Engineer: What surface of the target does this binder cover?

Analyst: The target is a bacterial DUF7831 domain-containing protein, and our sequence may be just one domain of it. The binder covers one face of a helix, along with the neighbouring strands and loops. The structures are computed, and every effect on binding is a judgement from a model's assessment of the interface, with nothing measured.

Engineer: Here is the target sequence: MERIITEEYLIENPTHIFVFGDNLLRKGKKGASELRDLPNVLGFITKKYPNYKDSSYYHPEEYKTVFENEFDMLTAMIQVKHDNIFLISKLGSGLANKYGIWEKIICNRLKELIEVDNVEFLFDFEN

And this 75-residue minibinder is our first baseline: MKIELEIDDKTLTLKATVKNKKEKMEVLELFFKLVEEFAKGKKNATIEIYIEDSSGKFKLTVNPGNQTVKGKVVK

What happens if we mutate the binder's glutamate 29 to isoleucine?

Analyst: The mutant is predicted to bind about as well, so the baseline stays. Glu29, in the binder's first helix, lies against the target's Gln79 and Val80. Isoleucine keeps both and reaches Ala76, but the binder's Val69 loses the target's Leu42, which may offset that gain.

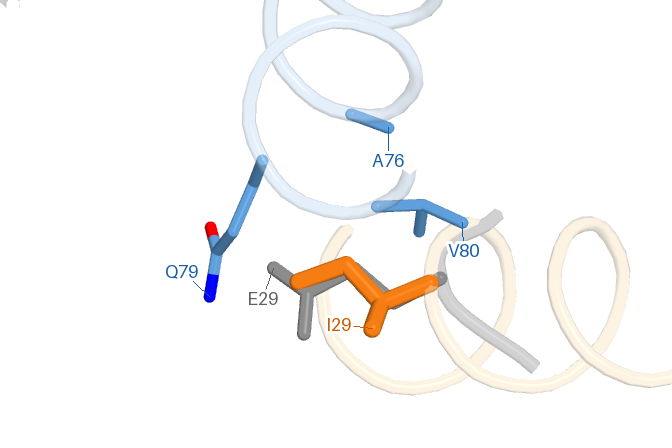
Glutamate 29 to isoleucine beside the target's Ala76, Gln79 and Val80, with the old side chain gray, the new one orange and target residues blue. Dashes in these pictures mark polar contacts in a single prediction; the text goes by what most predictions agree on, which may be fewer bonds.

Engineer: What about lysine 24 to tyrosine, in the same helix?

Analyst: That is predicted to bind much worse. Lys24 hydrogen-bonds to the target's Asn69 and rests against its Asp72, forming a salt bridge. With tyrosine, the model finds no reliable placement for the binder. A bulky, neutral ring presumably cannot replace that charge pairing.

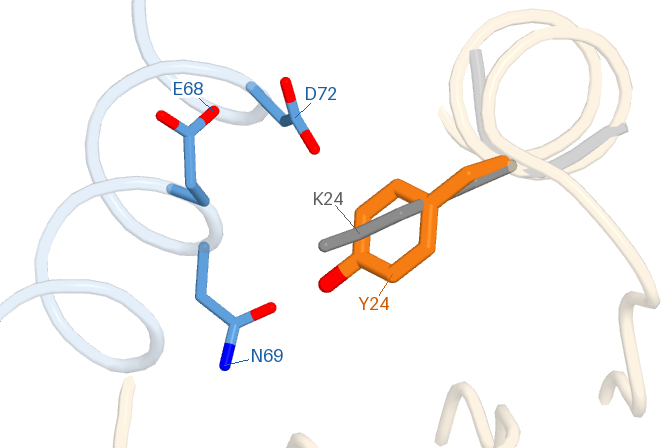
Lysine 24 to tyrosine, overlaid on the earlier pose, with the target's Glu68, Asn69 and Asp72.

Engineer: And lysine 21 to tyrosine?

Analyst: Predicted binding is far worse here too, with no dependable pose. Lys21, a helical turn earlier, also forms a salt bridge with the target's Asp72. It sits near the target's positively charged Arg109, but the attraction seems to outweigh that repulsion.

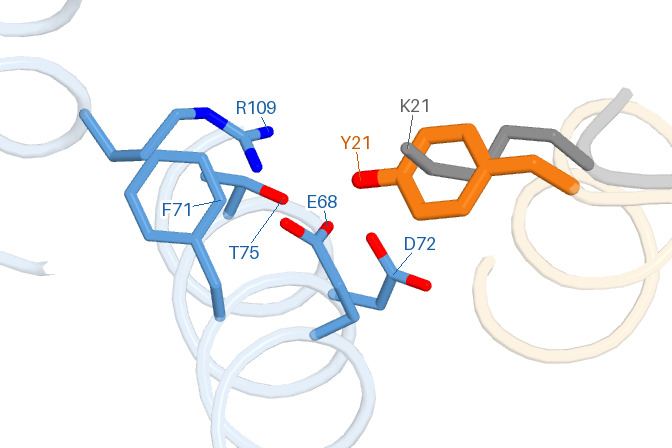
Lysine 21 to tyrosine, overlaid on the earlier pose, near the target's Glu68, Asp72 and Arg109.

Engineer: What does lysine 72 to glutamine do in the binder's fifth strand?

Analyst: It leaves predicted binding essentially unchanged, and we keep lysine. Neither side chain makes lasting contact with the target, so this charge appears to matter little.

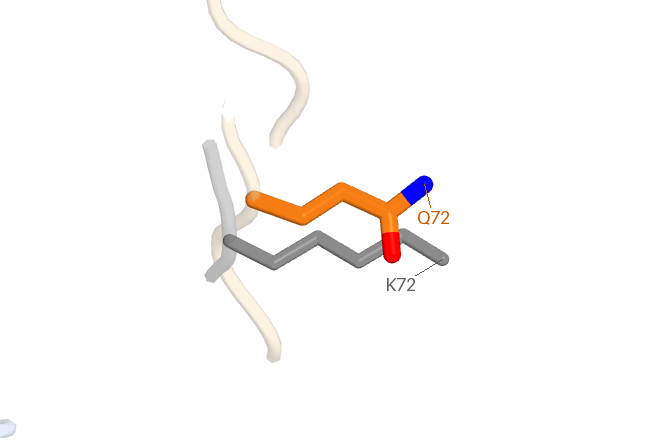
Lysine 72 to glutamine, with no target residue close enough to draw.

Engineer: Suppose we reverse a charge, with lysine 21 to glutamate?

Analyst: The mutant is predicted to bind much worse, and its position on the target becomes uncertain. Glutamate might suit the target's Arg109, but it would face the acidic Asp72 and Glu68. Both replacements of Lys21 remove its salt bridge, suggesting that this site needs a positive charge.

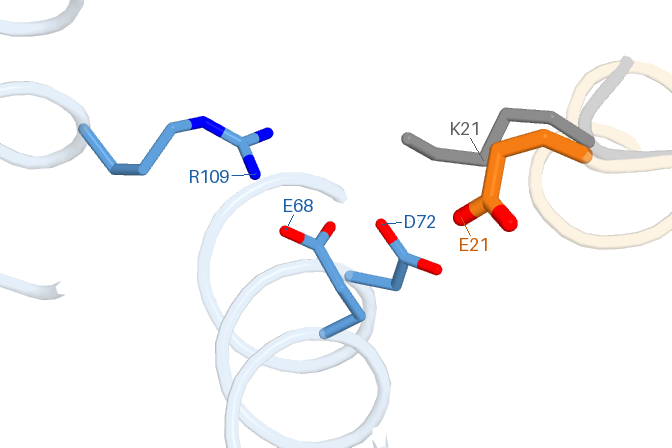
Glutamate replacing lysine 21, overlaid on the earlier pose, with the target's Glu68, Asp72 and Arg109.

Engineer: How about glutamate 29 to leucine together with valine 69 to isoleucine?

Analyst: The pair is predicted to bind worse, so neither is kept. Leu29 gains the target's Ala76 but loses Val80. In the binder's fifth strand, Val69 touches the target's Leu42, Met73 and Met77, whereas Ile69 retains only Met77. Shape probably matters on this hydrophobic patch, though we cannot assign the loss to either mutation.

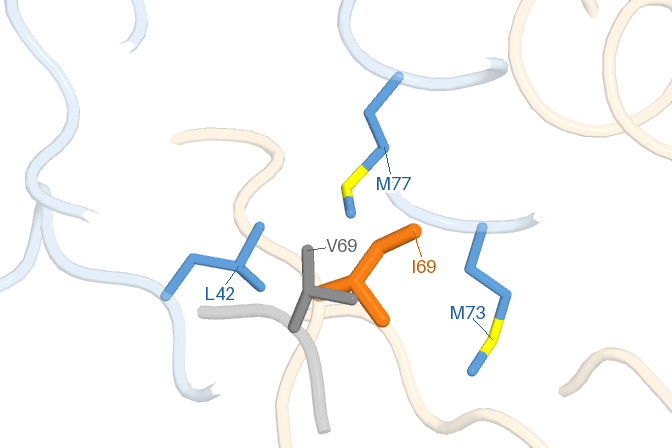
Valine 69 to isoleucine, with the target's Leu42, Met73 and Met77.

Engineer: Further along that strand, what about glycine 71 to threonine?

Analyst: This one is predicted to bind better and becomes the baseline. Glycine offers only a backbone hydrogen bond to the target's Arg26. Threonine still bonds to Arg26, adds a hydrogen bond to the target's Glu70, and nestles against Glu70 and Met73. Its hydroxyl and methyl groups seem well matched to a spot that is part polar, part greasy.

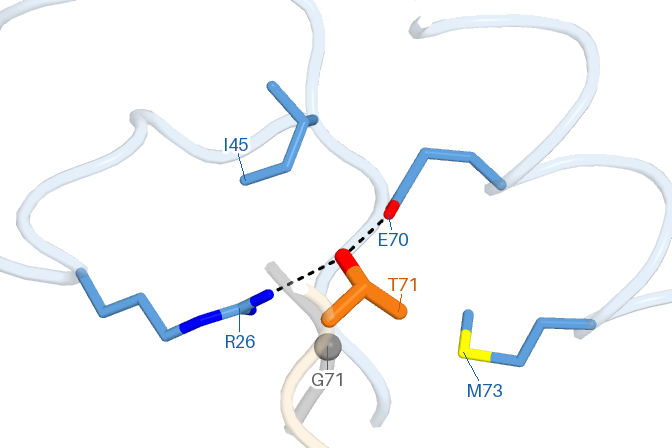
Glycine 71 to threonine among the target's Arg26, Ile45, Glu70 and Met73.

Engineer: And glutamine 67 to alanine, in the loop before that strand?

Analyst: Better binding is predicted, so alanine joins Thr71 in the baseline. Gln67 only grazes the target's Pro39. Ala67 fits against the target's Ile17 and Asn40 and makes a backbone-to-backbone hydrogen bond with Pro39. The binder's Asn66 now meets Pro39 too, and its Thr68 bonds to the target's Val41 backbone. The smaller side chain probably lets the whole loop settle closer.

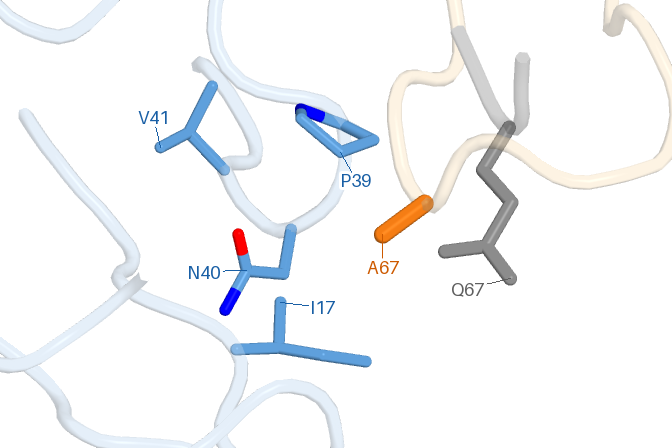
Glutamine 67 to alanine, with the target's Ile17, Pro39, Asn40 and Val41.

Engineer: Next door, what does asparagine 66 to serine do?

Analyst: The mutant is predicted to bind better, and we carry serine forward. Asn66 leans on the target's Pro39, while Ser66 only brushes it, so the contacts do not explain the gain.

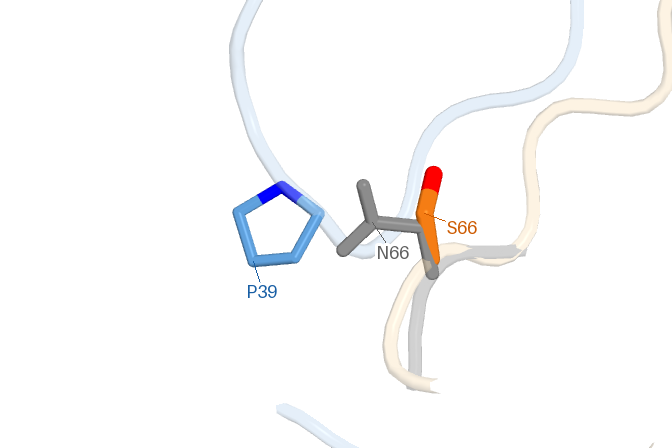
Asparagine 66 to serine beside the target's Pro39.

Engineer: What about phenylalanine 58 to methionine, in the fourth strand?

Analyst: It is predicted to bind far worse, with no convincing pose. Phe58 lies against the target's Asn69. A flexible methionine may lack the flat, rigid surface needed there, or may support the binder's own fold less well.

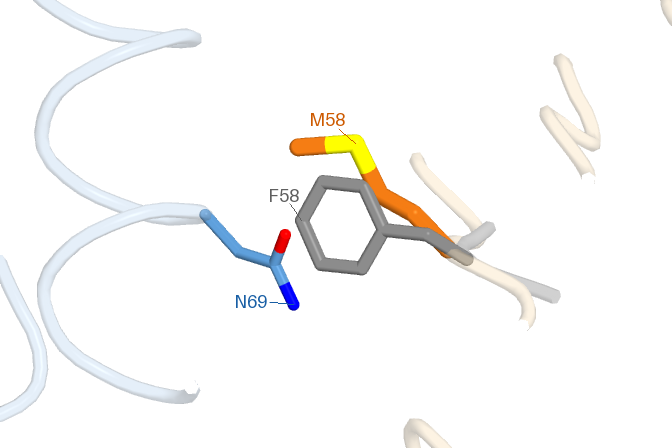
Phenylalanine 58 to methionine, overlaid on the earlier pose, beside the target's Asn69.

Engineer: How does alanine 67 to leucine fare?

Analyst: Much worse binding is predicted. Leucine keeps the target's Ile17 and reaches Met77, but gives up Asn40 and the backbone bond with Pro39. The binder's Thr68 also loses its hydrogen bonds to the target's Val41. The added bulk likely displaces the loop.

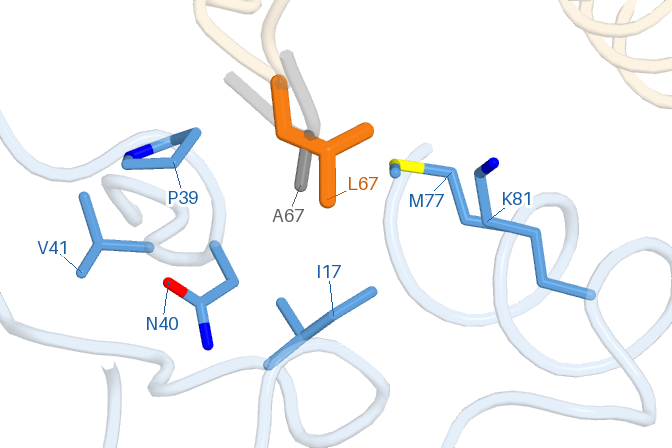
Alanine 67 to leucine, near the target's Ile17, Pro39, Asn40, Val41 and Met77.

Engineer: And alanine 67 to glutamate?

Analyst: That mutant is also predicted to bind far worse. Glutamate preserves alanine's contacts and even adds a salt bridge with the target's Lys81. However, the backbone-to-backbone bond between the binder's Thr68 and the target's Val41 disappears. The new charge pair apparently cannot make up for a less well seated loop.

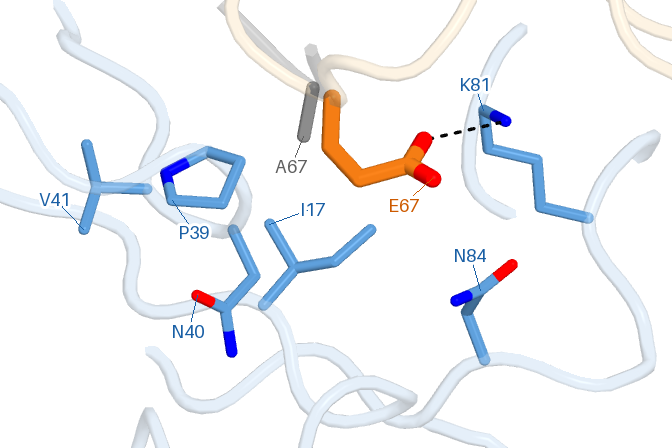
Alanine 67 to glutamate, near the target's Ile17, Pro39, Asn40, Val41 and Lys81.

Engineer: What if we keep a positive charge, with lysine 24 to arginine?

Analyst: The mutant is predicted to bind much worse. Arginine retains the hydrogen bond to the target's Asn69 and the salt bridge with Asp72, but no longer fits snugly against Asp72. Along the binder's helix, Lys21 loses its close fit with that aspartate, Glu29 loses the target's Gln79, and Glu36 loses a salt bridge with the target's Lys81. As with tyrosine, a larger group may unseat the helix, so charge alone seems insufficient.

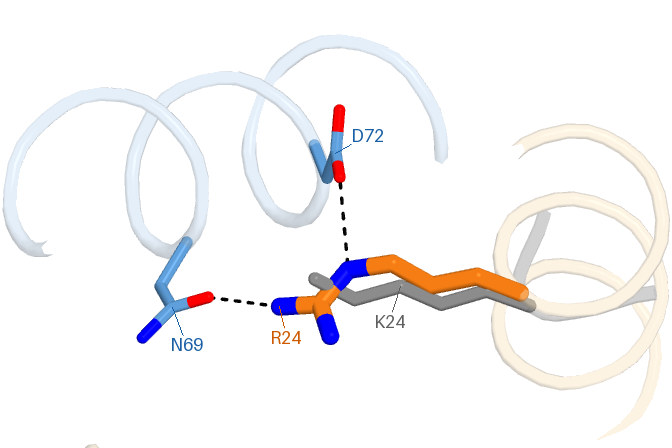
Lysine 24 to arginine, with the target's Asn69 and Asp72.

Engineer: What about threonine 17 to lysine, in the binder's second strand?

Analyst: Predicted binding hardly moves, and threonine stays. Neither residue engages the target consistently.

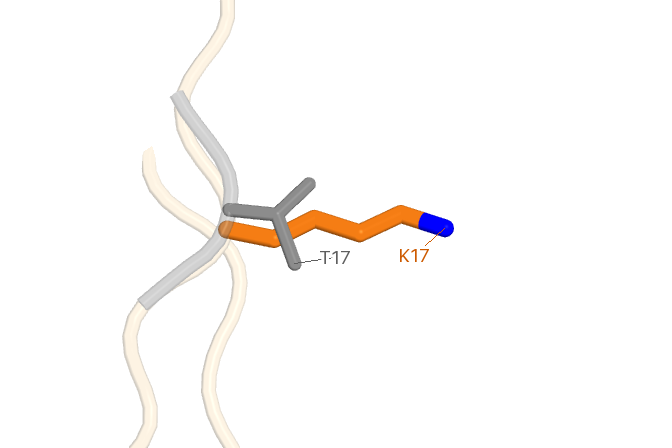
Threonine 17 to lysine, with no target residue near enough to show.

Engineer: And the binder's valine 73 to leucine?

Analyst: It is predicted to bind about the same, so the baseline holds. Val73, in the fifth strand, skims the target's Asn69, while leucine reaches the target's Thr65. That contact at the rim seems to add little.

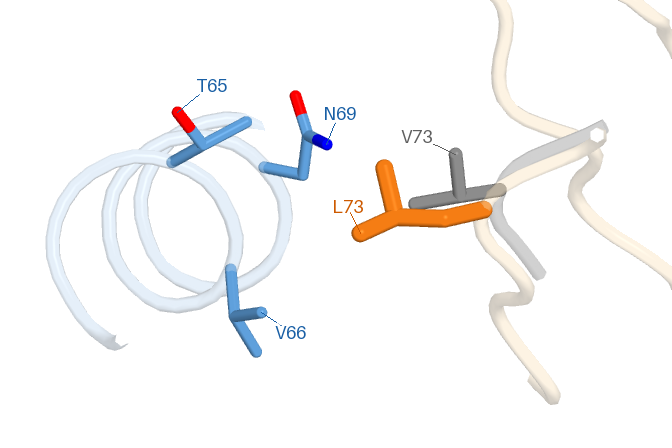
Valine 73 to leucine, near the target's Thr65, Val66 and Asn69.

Engineer: Suppose we combine phenylalanine 32 to valine with valine 73 to leucine?

Analyst: Together they are predicted to bind far worse. Since Leu73 alone is neutral, Val32 is the likely cause. From the binder's first helix, Phe32 spans the target's Met73, Ala76, Met77 and Val80. Valine loses Met73 and picks up Lys81. The binder's Leu28 and Phe31 take up contact with Met73, but Leu28 loses the target's Ala76, and other helix and loop contacts slip. This hydrophobic patch appears to need the large ring.

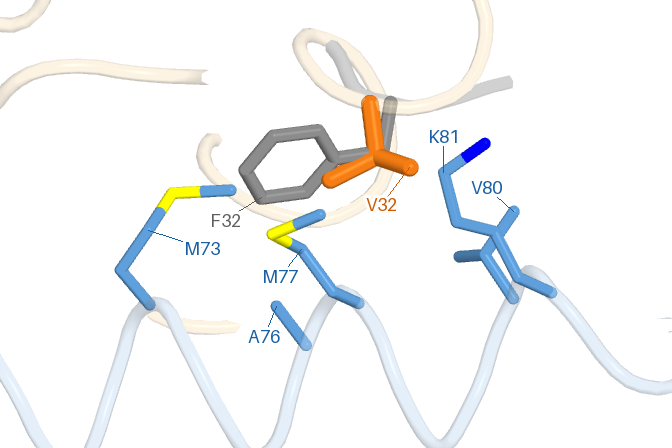
Phenylalanine 32 to valine, with the target's Met73, Ala76, Met77, Val80 and Lys81.

Engineer: What does alanine 67 to threonine do?

Analyst: The prediction is for much worse binding. Threonine hydrogen-bonds to the target's backbone at Pro39 and Val41, but loses alanine's fit against Ile17 and Asn40, and the binder's Thr68 loses its bonds to Val41. Glutamine, leucine, glutamate and threonine all trail alanine despite their different chemistry, which points to limited space.

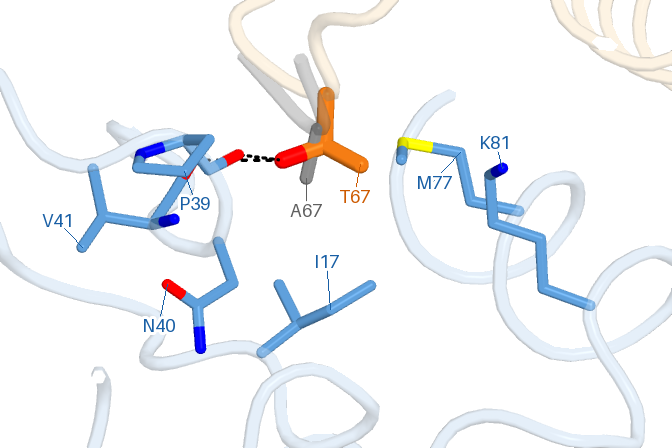
Alanine 67 to threonine, near the target's Ile17, Pro39, Asn40 and Val41.

Engineer: How about glutamate 29 to isoleucine together with threonine 68 to histidine?

Analyst: This mutant is predicted to bind better, and both mutations enter the baseline. Ile29 covers the target's Ala76, Gln79 and Val80, as Glu29 does by this stage. His68 trades threonine's hydrogen bonds with the target's Val41 for one to the Leu38 backbone, and rests against Val41. The binder's Ser66 closes on the target's Pro39, although the binder's Leu28, Phe32 and Thr71 each shed some contact. Isoleucine was neutral earlier, hinting that histidine helps by anchoring the loop differently, but His68 is never tested alone.

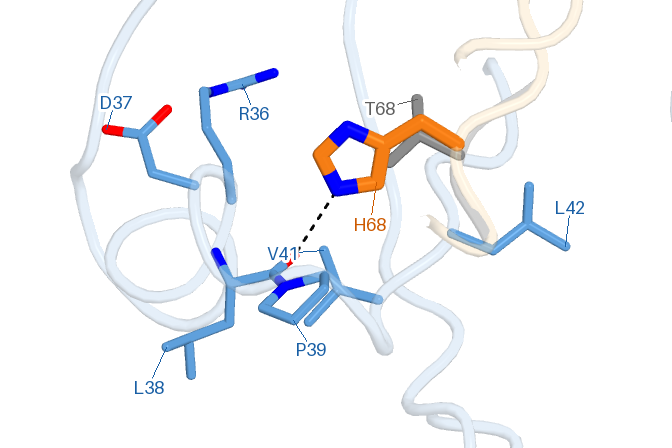
Threonine 68 to histidine, near the target's Leu38, Pro39, Val41 and Leu42.

Engineer: And lysine 33 to arginine, in the first helix?

Analyst: No real change in binding is predicted, so lysine stays. Both residues touch the target's Val80, probably through their hydrocarbon stems, with little role for the charged tip.

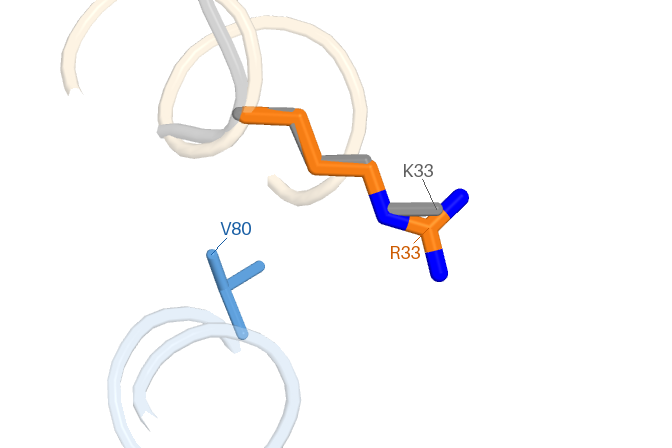
Lysine 33 to arginine beside the target's Val80.

Engineer: Which design is best overall?

Analyst: The one carrying Ile29, Ser66, Ala67, His68 and Thr71. It is predicted to bind far better than the starting design, with a confidently modelled interface. Its sequence is: MKIELEIDDKTLTLKATVKNKKEKMEVLILFFKLVEEFAKGKKNATIEIYIEDSSGKFKLTVNPGSAHVKTKVVK

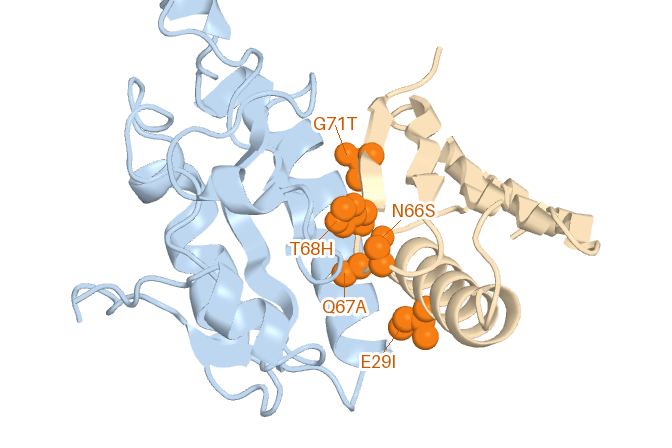
The final complex, with the target pale blue, the binder pale orange and side chains that differ from the start as orange spheres.

Engineer: So what does this target want from a binder?

Analyst: The predictions favor lysines at binder positions 21 and 24, facing the target's Asp72 with Glu68 and Asn69 alongside. They favor phenylalanine at 32 over the hydrophobic patch around the target's Ala76, Met77 and Val80, and another at 58 against its Asn69. In the binder's fifth strand, Val69 covers the target's Leu42, Met73 and Met77, while threonine at 71 supplies both hydrogen bonding and a close fit near the target's Glu70.

Along the target's stretch from Leu38 to Val41, the predictions favor a closely seated binder loop, with serine at 66, alanine at 67 and histidine at 68, the last supported only alongside Ile29. The substitutions at binder positions 17, 33, 72 and 73 make little difference. What to avoid, on these predictions, is anything larger than alanine at 67, loss of the positive charge at 21, extra bulk at 24 even with the charge kept, and removal of the aromatic ring at 32 or 58.